# Mutations in a nanobody modelled against a bacterial PIN domain-containing protein

The starting design was a nanobody (VHH) that sat across helices and loops of its target, a bacterial PIN domain-containing protein. All structures and binding outcomes described here were computed, and none was measured in an experiment.

Target sequence: MKHSVLLDTSFFIRLLNDEDPLHLNAVGYFKYFLENEIALKISTISIAEYCVLGELDDLPLKNVQIVPFNLKDAEKTGEFAKIIFTENKINVEKLSPRAIIPNDSKLFAQSDLDKTISHFVTSDVRSKNTLALLKKGTNPKFDIISIDVQYTETFGILDL

Starting design: QWQLVESGGGLVQAGGSLRLSCTASGFTVSDYEMGWYRQTAGNEREWVAFITIGGSTNYADSVKGRFTISRDNAKNTVYLQMNSLKPEDTAVYYCATYDLTIKGKPGYWGQGTPVTVSS

Predicted starting complex, target first:
């Protein structure tokens, strides 16, 4: 059975910098996904974040499918953000119209709407806490991999 | 105001042990990725040990199995336990927050603590 993962900006930053302390972890996941024919996806949101200091041509886009953030993603982002704010005890009715929507809400919406995405992959373990808040108000169909844990541990691979 | 203060450096015989401490004020160490770096004369600082927000640890190959990074959240302190020290470990050791950027570099540094390992 084929499935896919959504990789965030932090994954690519560590993948592309061989001096990053989590570089080898990122390389391990990247190779594992390719070897197991797991499709790799990047959001246009993550590309925008990367391009603040990086260049588009740095990204391994021949191996990674670009997924645009579209109208359905935007609608679900609002729903997810409302749940996350509410469960984090933020008074939603006092939010400014210009309140910053967390990128986790945007990427979670994309991950949930694409039924092939089994995991959102990040180097920020705190995204798991954000997902836990979301799960109090809805039932998203994806889970989170944090790459600070090596892929062999995450997937139960024995080193013989 | 953010401060990182390293301590515990000194002179030690080869094969010996030292424990470095890095106490933070103005911020909480468990909210950041933290690392130990070292610098020898005439060289750039090199990464030695790293602890993630989630508590996972990584080490440079040259120190694996000999050095252990840890943190004590109650004391807002990060440690580097250095065992089986070699003359090659002689350096100034720095504690730093890690700033995840495209070029991946420490965001905030301490002043460093010198370590000398004699043969």

Residues are numbered sequentially along each chain, not by an antibody scheme. In the binder's CDR1 loop, Glu33 formed a salt bridge with target Arg14. CDR2 lay against target Pro21, Leu22, Val125, Arg126 and Asp148, and framework Trp47 also rested on that proline. CDR3 reached from the target's Asp20 loop to the helical surface around Ile13 and Leu53.

## S56E and N58S

The first candidate changed two CDR2 residues: Ser56, which hydrogen-bonded to target Asp148, and Asn58, which bonded to the backbone of target Pro21. It ranked lower than the starting design, which remained the running best. No reliable pose emerged. A glutamate beside Asp148 may have caused charge repulsion, although neither mutation was tested alone.

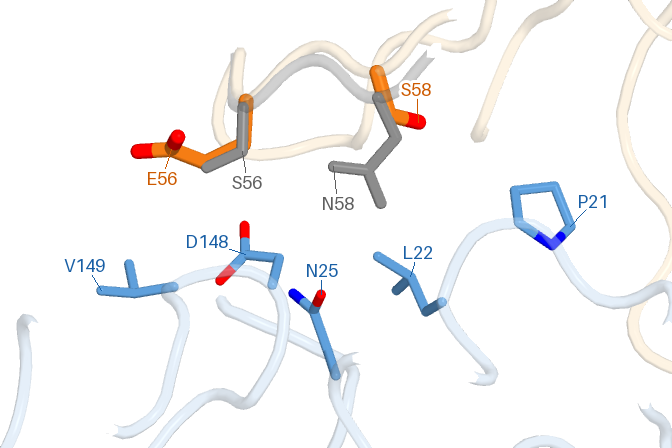
S56E and N58S are shown with old side chains in gray, new ones in orange, and target residues, including Pro21, Asn25 and Asp148, in blue. These views use one predicted model apiece and draw its polar contacts as dashes; the text follows the consensus of the predictions, so the two can differ.

## F50N, I53L and L100K

These mutations replaced three hydrophobic binder residues. Phe50 had covered target Pro21 and Leu22, Ile53 had met target Val125 and Arg126, and Leu100 had lain against target Ser10, Ile13 and Arg14. The calculation strongly disfavored the candidate and could not place it with confidence. Lost nonpolar contact and a lysine near the positive Arg14 were both plausible causes.

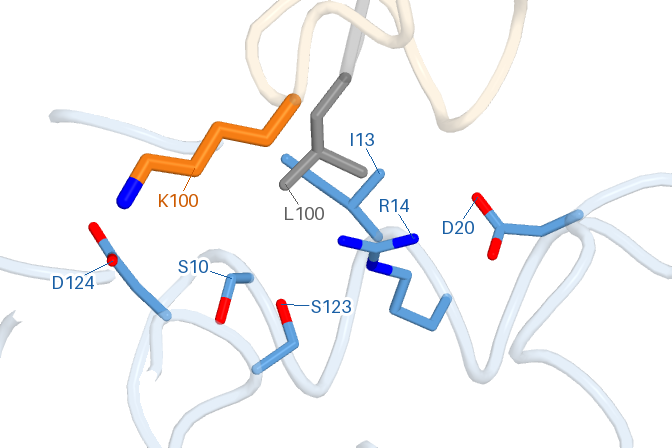
L100K is shown with target Ser10, Ile13 and Arg14.

## F50L and N58S

Binder Phe50, whose ring rested on target Pro21 and Leu22, became leucine, while Asn58, bonded to the same proline's backbone, became serine. The pair was predicted to destabilize the complex. The binding mode was uncertain, but the smaller side chains may have reached this target loop less well.

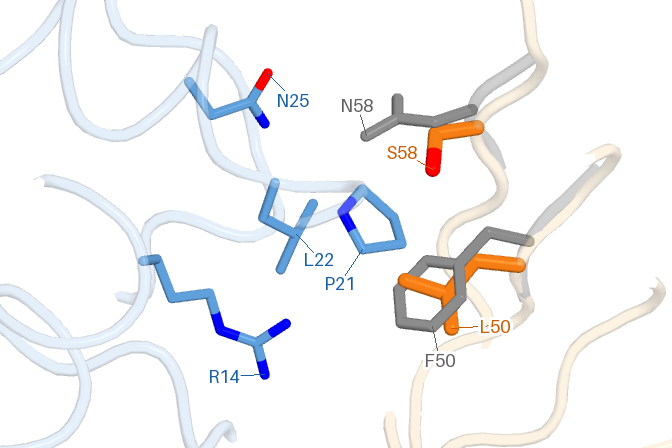
F50L and N58S appear beside target Pro21, Leu22 and Asn25.

## I53W, S56N and G104L

This candidate enlarged binder Ile53, which contacted target Val125 and Arg126, Ser56, which bonded to target Asp148, and Gly104, which grazed target Asn17. It ranked far lower than the running best and yielded no dependable structure. Crowding by tryptophan or leucine was possible, but the effects could not be separated.

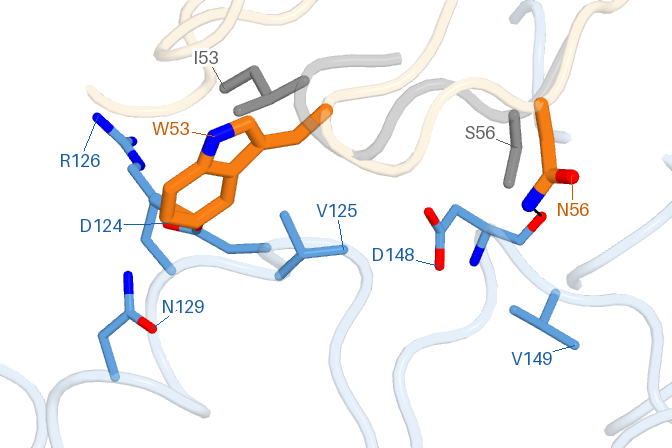
I53W and S56N are drawn with target Val125, Arg126 and Asp148.

## E33I, L100Y and T101L

Before these mutations, binder Glu33 paired with target Arg14, Leu100 lay against the helix bearing that arginine, and Thr101 brushed target Ile13 and Leu53. A large destabilization was predicted, and the new contacts remained unresolved. Isoleucine cannot form a salt bridge, and tyrosine may have fitted the helix poorly, so either could have contributed.

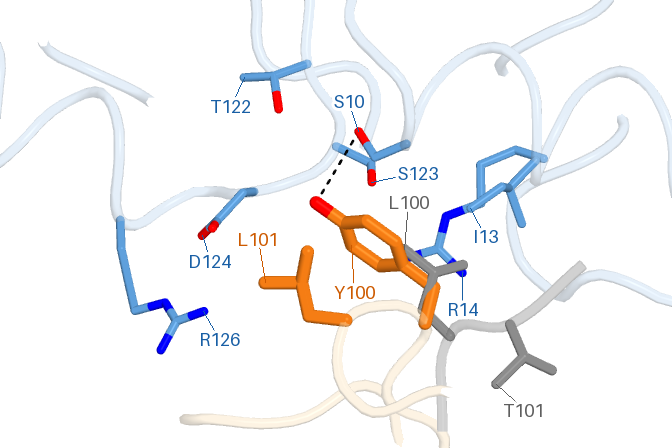
L100Y and T101L are shown near target Ser10, Ile13, Arg14 and Ser123.

## T52I

Binder Thr52, which touched target Leu22 and hydrogen-bonded to Asp148, was the only residue changed. The candidate ranked lower, with no trustworthy pose. Isoleucine keeps threonine's branching but is larger and lacks its hydroxyl, which suggested that the target carboxylate was better served by a small hydrogen-bond donor.

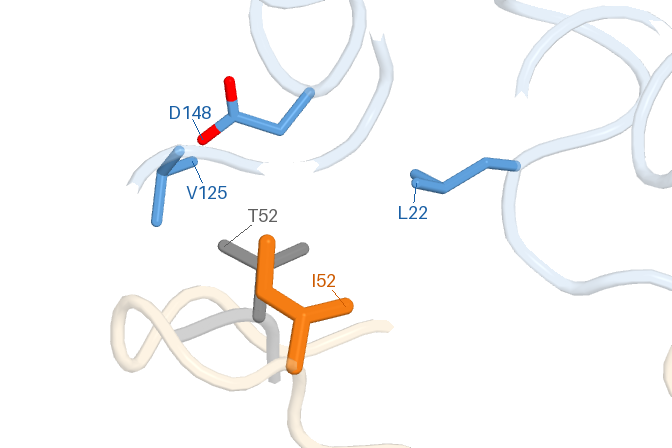
T52I appears with target Leu22, Val125 and Asp148.

## S56V and G104Q

Valine replaced binder Ser56, a hydrogen-bond partner of target Asp148, and glutamine replaced Gly104, which lay at the edge of target Asn17. The ranking was essentially unchanged, so the starting design was retained.

Val56 leaned on target Asp148 without a hydrogen bond, and Gln104 found no lasting partner. Binder Thr52 and Ile102 lost their packing against target Leu22 and Tyr50, respectively. The hydrogen bond from position 56 thus appeared dispensable.

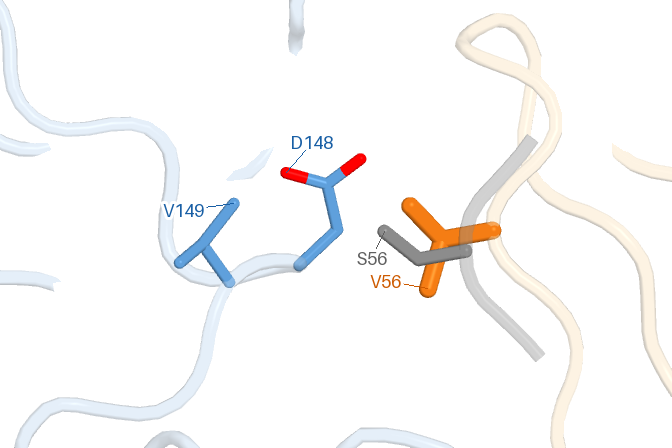
S56V is drawn beside target Asp148 and Val149.

## T52S and S56R

Binder Thr52 and Ser56 both hydrogen-bonded to target Asp148, and the threonine also touched target Leu22. With serine and arginine in their places, the candidate ranked far higher and became the running best.

Ser52 preserved the bond to Asp148. Arg56 lay along target Asp148 and Val149 and formed a salt bridge with Glu153, while binder Asn58 gained a hydrogen bond to target Asn25. Adding positive charge at this acidic patch while keeping the hydroxyl at 52 probably helped, though the gain belonged to the pair.

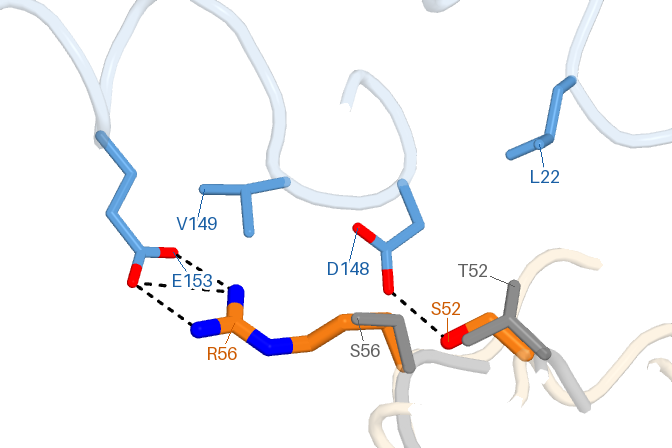
S56R and T52S are shown with target Leu22, Asp148, Val149 and Glu153.

## R56N, N58T and I102M

This candidate altered binder Arg56, with its bridge to target Glu153, Asn58, bonded to target Pro21 and Asn25, and Ile102, by now only skimming target Leu53. The calculation favored it, and all three mutations were carried forward.

Asn56 hydrogen-bonded to target Asp148, Thr58 kept the bond to the target Pro21 backbone, and Met102 made no persistent contact. With the salt bridge and the Asn25 bond both gone, the contacts did not explain the gain.

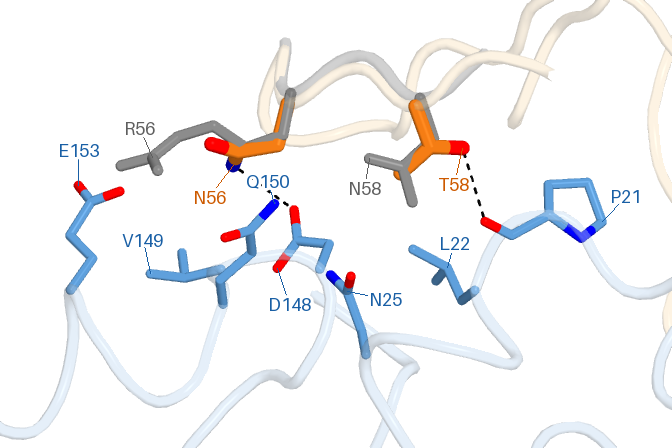
R56N and N58T appear with target Pro21, Asn25, Asp148 and Glu153.

## Y98N and T101F

In CDR3, Tyr98 had rested against target Asp20 and Pro21, whereas Thr101 had scarcely reached target Leu53. Mutating both was predicted to destabilize the complex greatly. Asn98 made only glancing contact with target Arg14 and Pro21, and Phe101 settled on target Ile13. The new packing apparently failed to make up for the missing tyrosine ring.

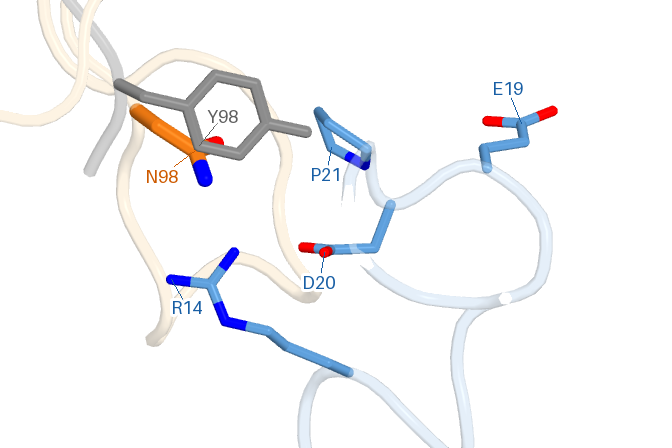
Y98N is drawn with target Arg14, Asp20 and Pro21.

## F50M and K103E

Methionine replaced binder Phe50, which covered target Pro21 and Leu22. Glutamate replaced binder Lys103, which bonded through its backbone to target Asn17 and also lay against target Leu53, bonding to that residue's backbone. The candidate ranked far lower and could not be positioned reliably. Loss of the flat ring, the charge reversal, or both may have been responsible.

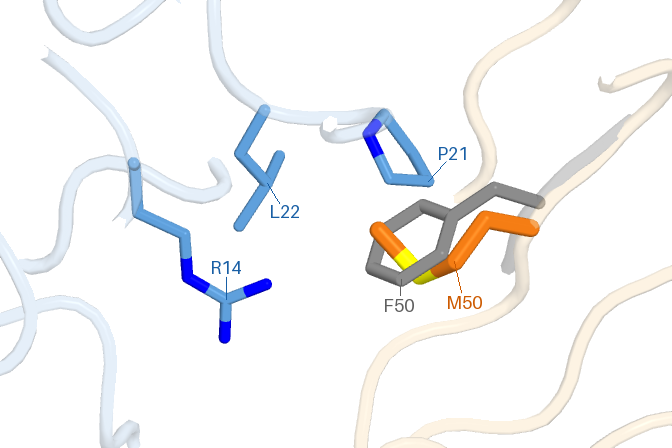
F50M is shown near target Arg14, Pro21 and Leu22.

## E33S

A single mutation put serine in place of binder Glu33, the salt-bridge partner of target Arg14. It was strongly disfavored by the calculation, which gave no convincing pose. Serine is short and uncharged, so this isolated change pointed to the salt bridge as a likely anchor of the interface.

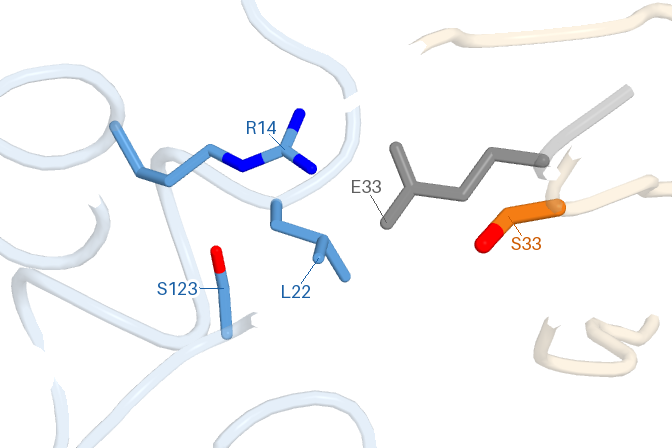
E33S appears with target Arg14, Leu22 and Ser123.

## E33L, F50G and L100V

These mutations affected binder Glu33 at target Arg14, Phe50 at target Pro21 and Leu22, and Leu100 at target Ser10, Ile13 and Arg14. The candidate ranked far below the running best, and its placement was uncertain. Losing the acid might have sufficed, given E33S, and the two smaller side chains probably gave up packing as well.

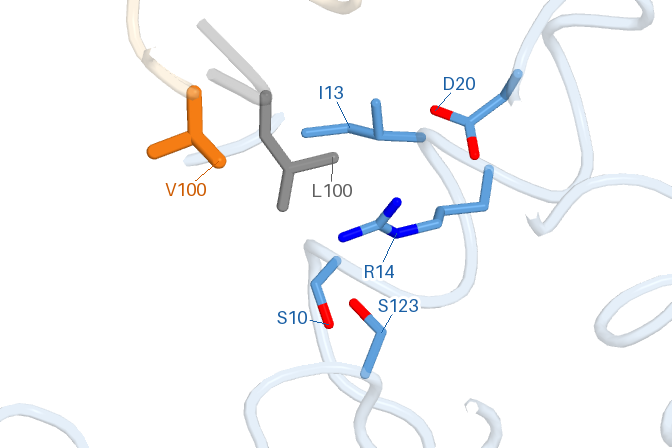
L100V is shown with target Ser10, Ile13 and Arg14, with the variant laid onto the earlier design's pose.

## G54P, Y98E and K103D

Binder Gly54 had lightly touched target Val125 and Asp148, Tyr98 had covered target Asp20 and Pro21, and Lys103 had engaged target Asn17 and Leu53. Together the replacements were predicted to destabilize the complex severely, and no clear binding mode resulted. Glu98 may have repelled target Asp20, although a rigid proline in CDR2 or the reversed charge at 103 could also have mattered.

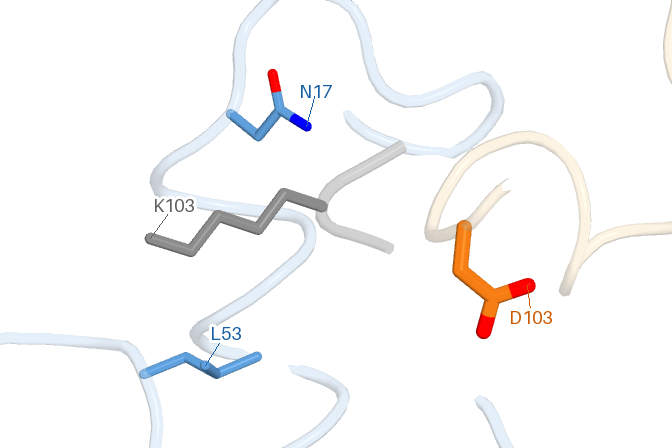
K103D is shown with target Asn17 and Leu53, with the variant superposed on the earlier design's pose.

## D99E

Binder Asp99, a CDR3 residue with no consistent target contact, was lengthened by one methylene group to glutamate. This candidate ranked higher and became the running best. Glu99 likewise had no stable target partner, but binder Met102 now nestled against target Ile13, Tyr50 and Leu53. The benefit was probably indirect, through a loop conformation that seated the methionine on this hydrophobic surface.

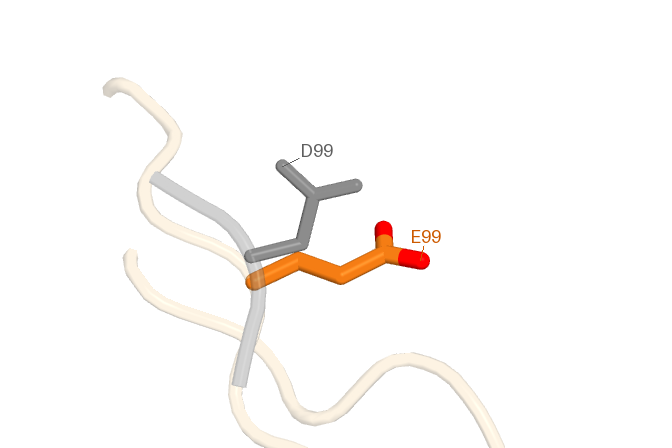
D99E is shown with no target residue near enough to be drawn.

## L100G

Glycine removed the side chain of binder Leu100, which had lain against target Ser10, Ile13 and Arg14. The calculation disfavored the change, and leucine was kept.

Gly100 held no steady contact, and binder Tyr98 lost its packing against target Asp20. Binder Ile53, Met102 and Lys103 gained contacts with target Val125, Glu49 and Leu53, respectively, but these apparently did not replace the leucine's fit on the helix.

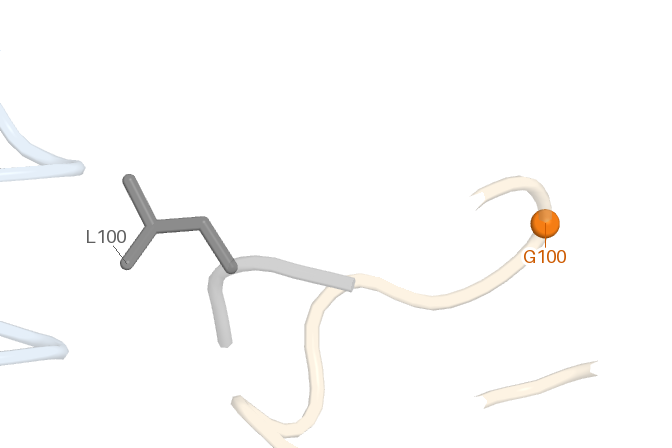
L100G is shown with the old binder laid onto the new pose and no target residue close enough to draw.

## The final design: T52S, S56N, N58T, D99E and I102M

The best design overall was the D99E candidate, which carried these five mutations. It ranked far higher than the starting design, and its interface was predicted with confidence.

Final design: QWQLVESGGGLVQAGGSLRLSCTASGFTVSDYEMGWYRQTAGNEREWVAFISIGGNTTYADSVKGRFTISRDNAKNTVYLQMNSLKPEDTAVYYCATYELTMKGKPGYWGQGTPVTVSS

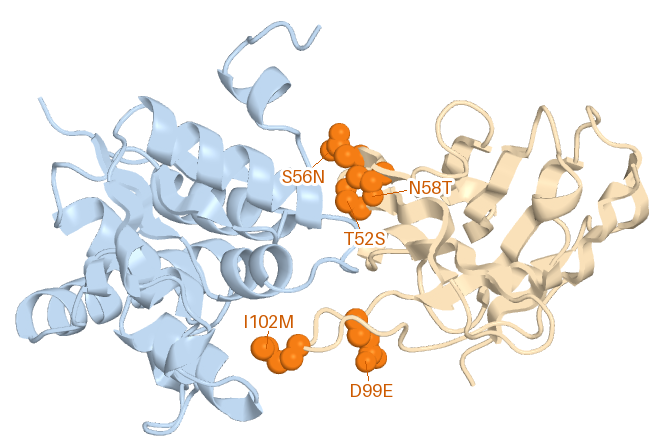
The whole final complex is shown with the target in pale blue, the binder in pale orange, and side chains that differ from the start as orange spheres.

## What the predictions favored against this target

The predictions favored an acid at binder position 33 to pair with target Arg14, and leucine at 100 to cover the same helix. Single mutations supported both. Around target Pro21, the favored binder kept the aromatic rings of Trp47, Phe50 and Tyr98, although Trp47 was never varied and the other two changed only in combinations. Threonine or asparagine at 58 supplied a hydrogen bond to that proline's backbone.

Facing target Asp148, the calculation favored a small hydroxyl side chain at binder position 52. Position 56 was more permissive, with asparagine in the best design. In CDR3, Glu99 was favored alongside Met102, which then met target Ile13, Tyr50 and Leu53.

The predictions argued against removing the binder's charge at 33, hydroxyl at 52 or side chain at 100. On the less certain evidence of combined mutations, they also disfavored nonaromatic residues at 50 or 98, serine at 58, and acids at 56, 98 or 103.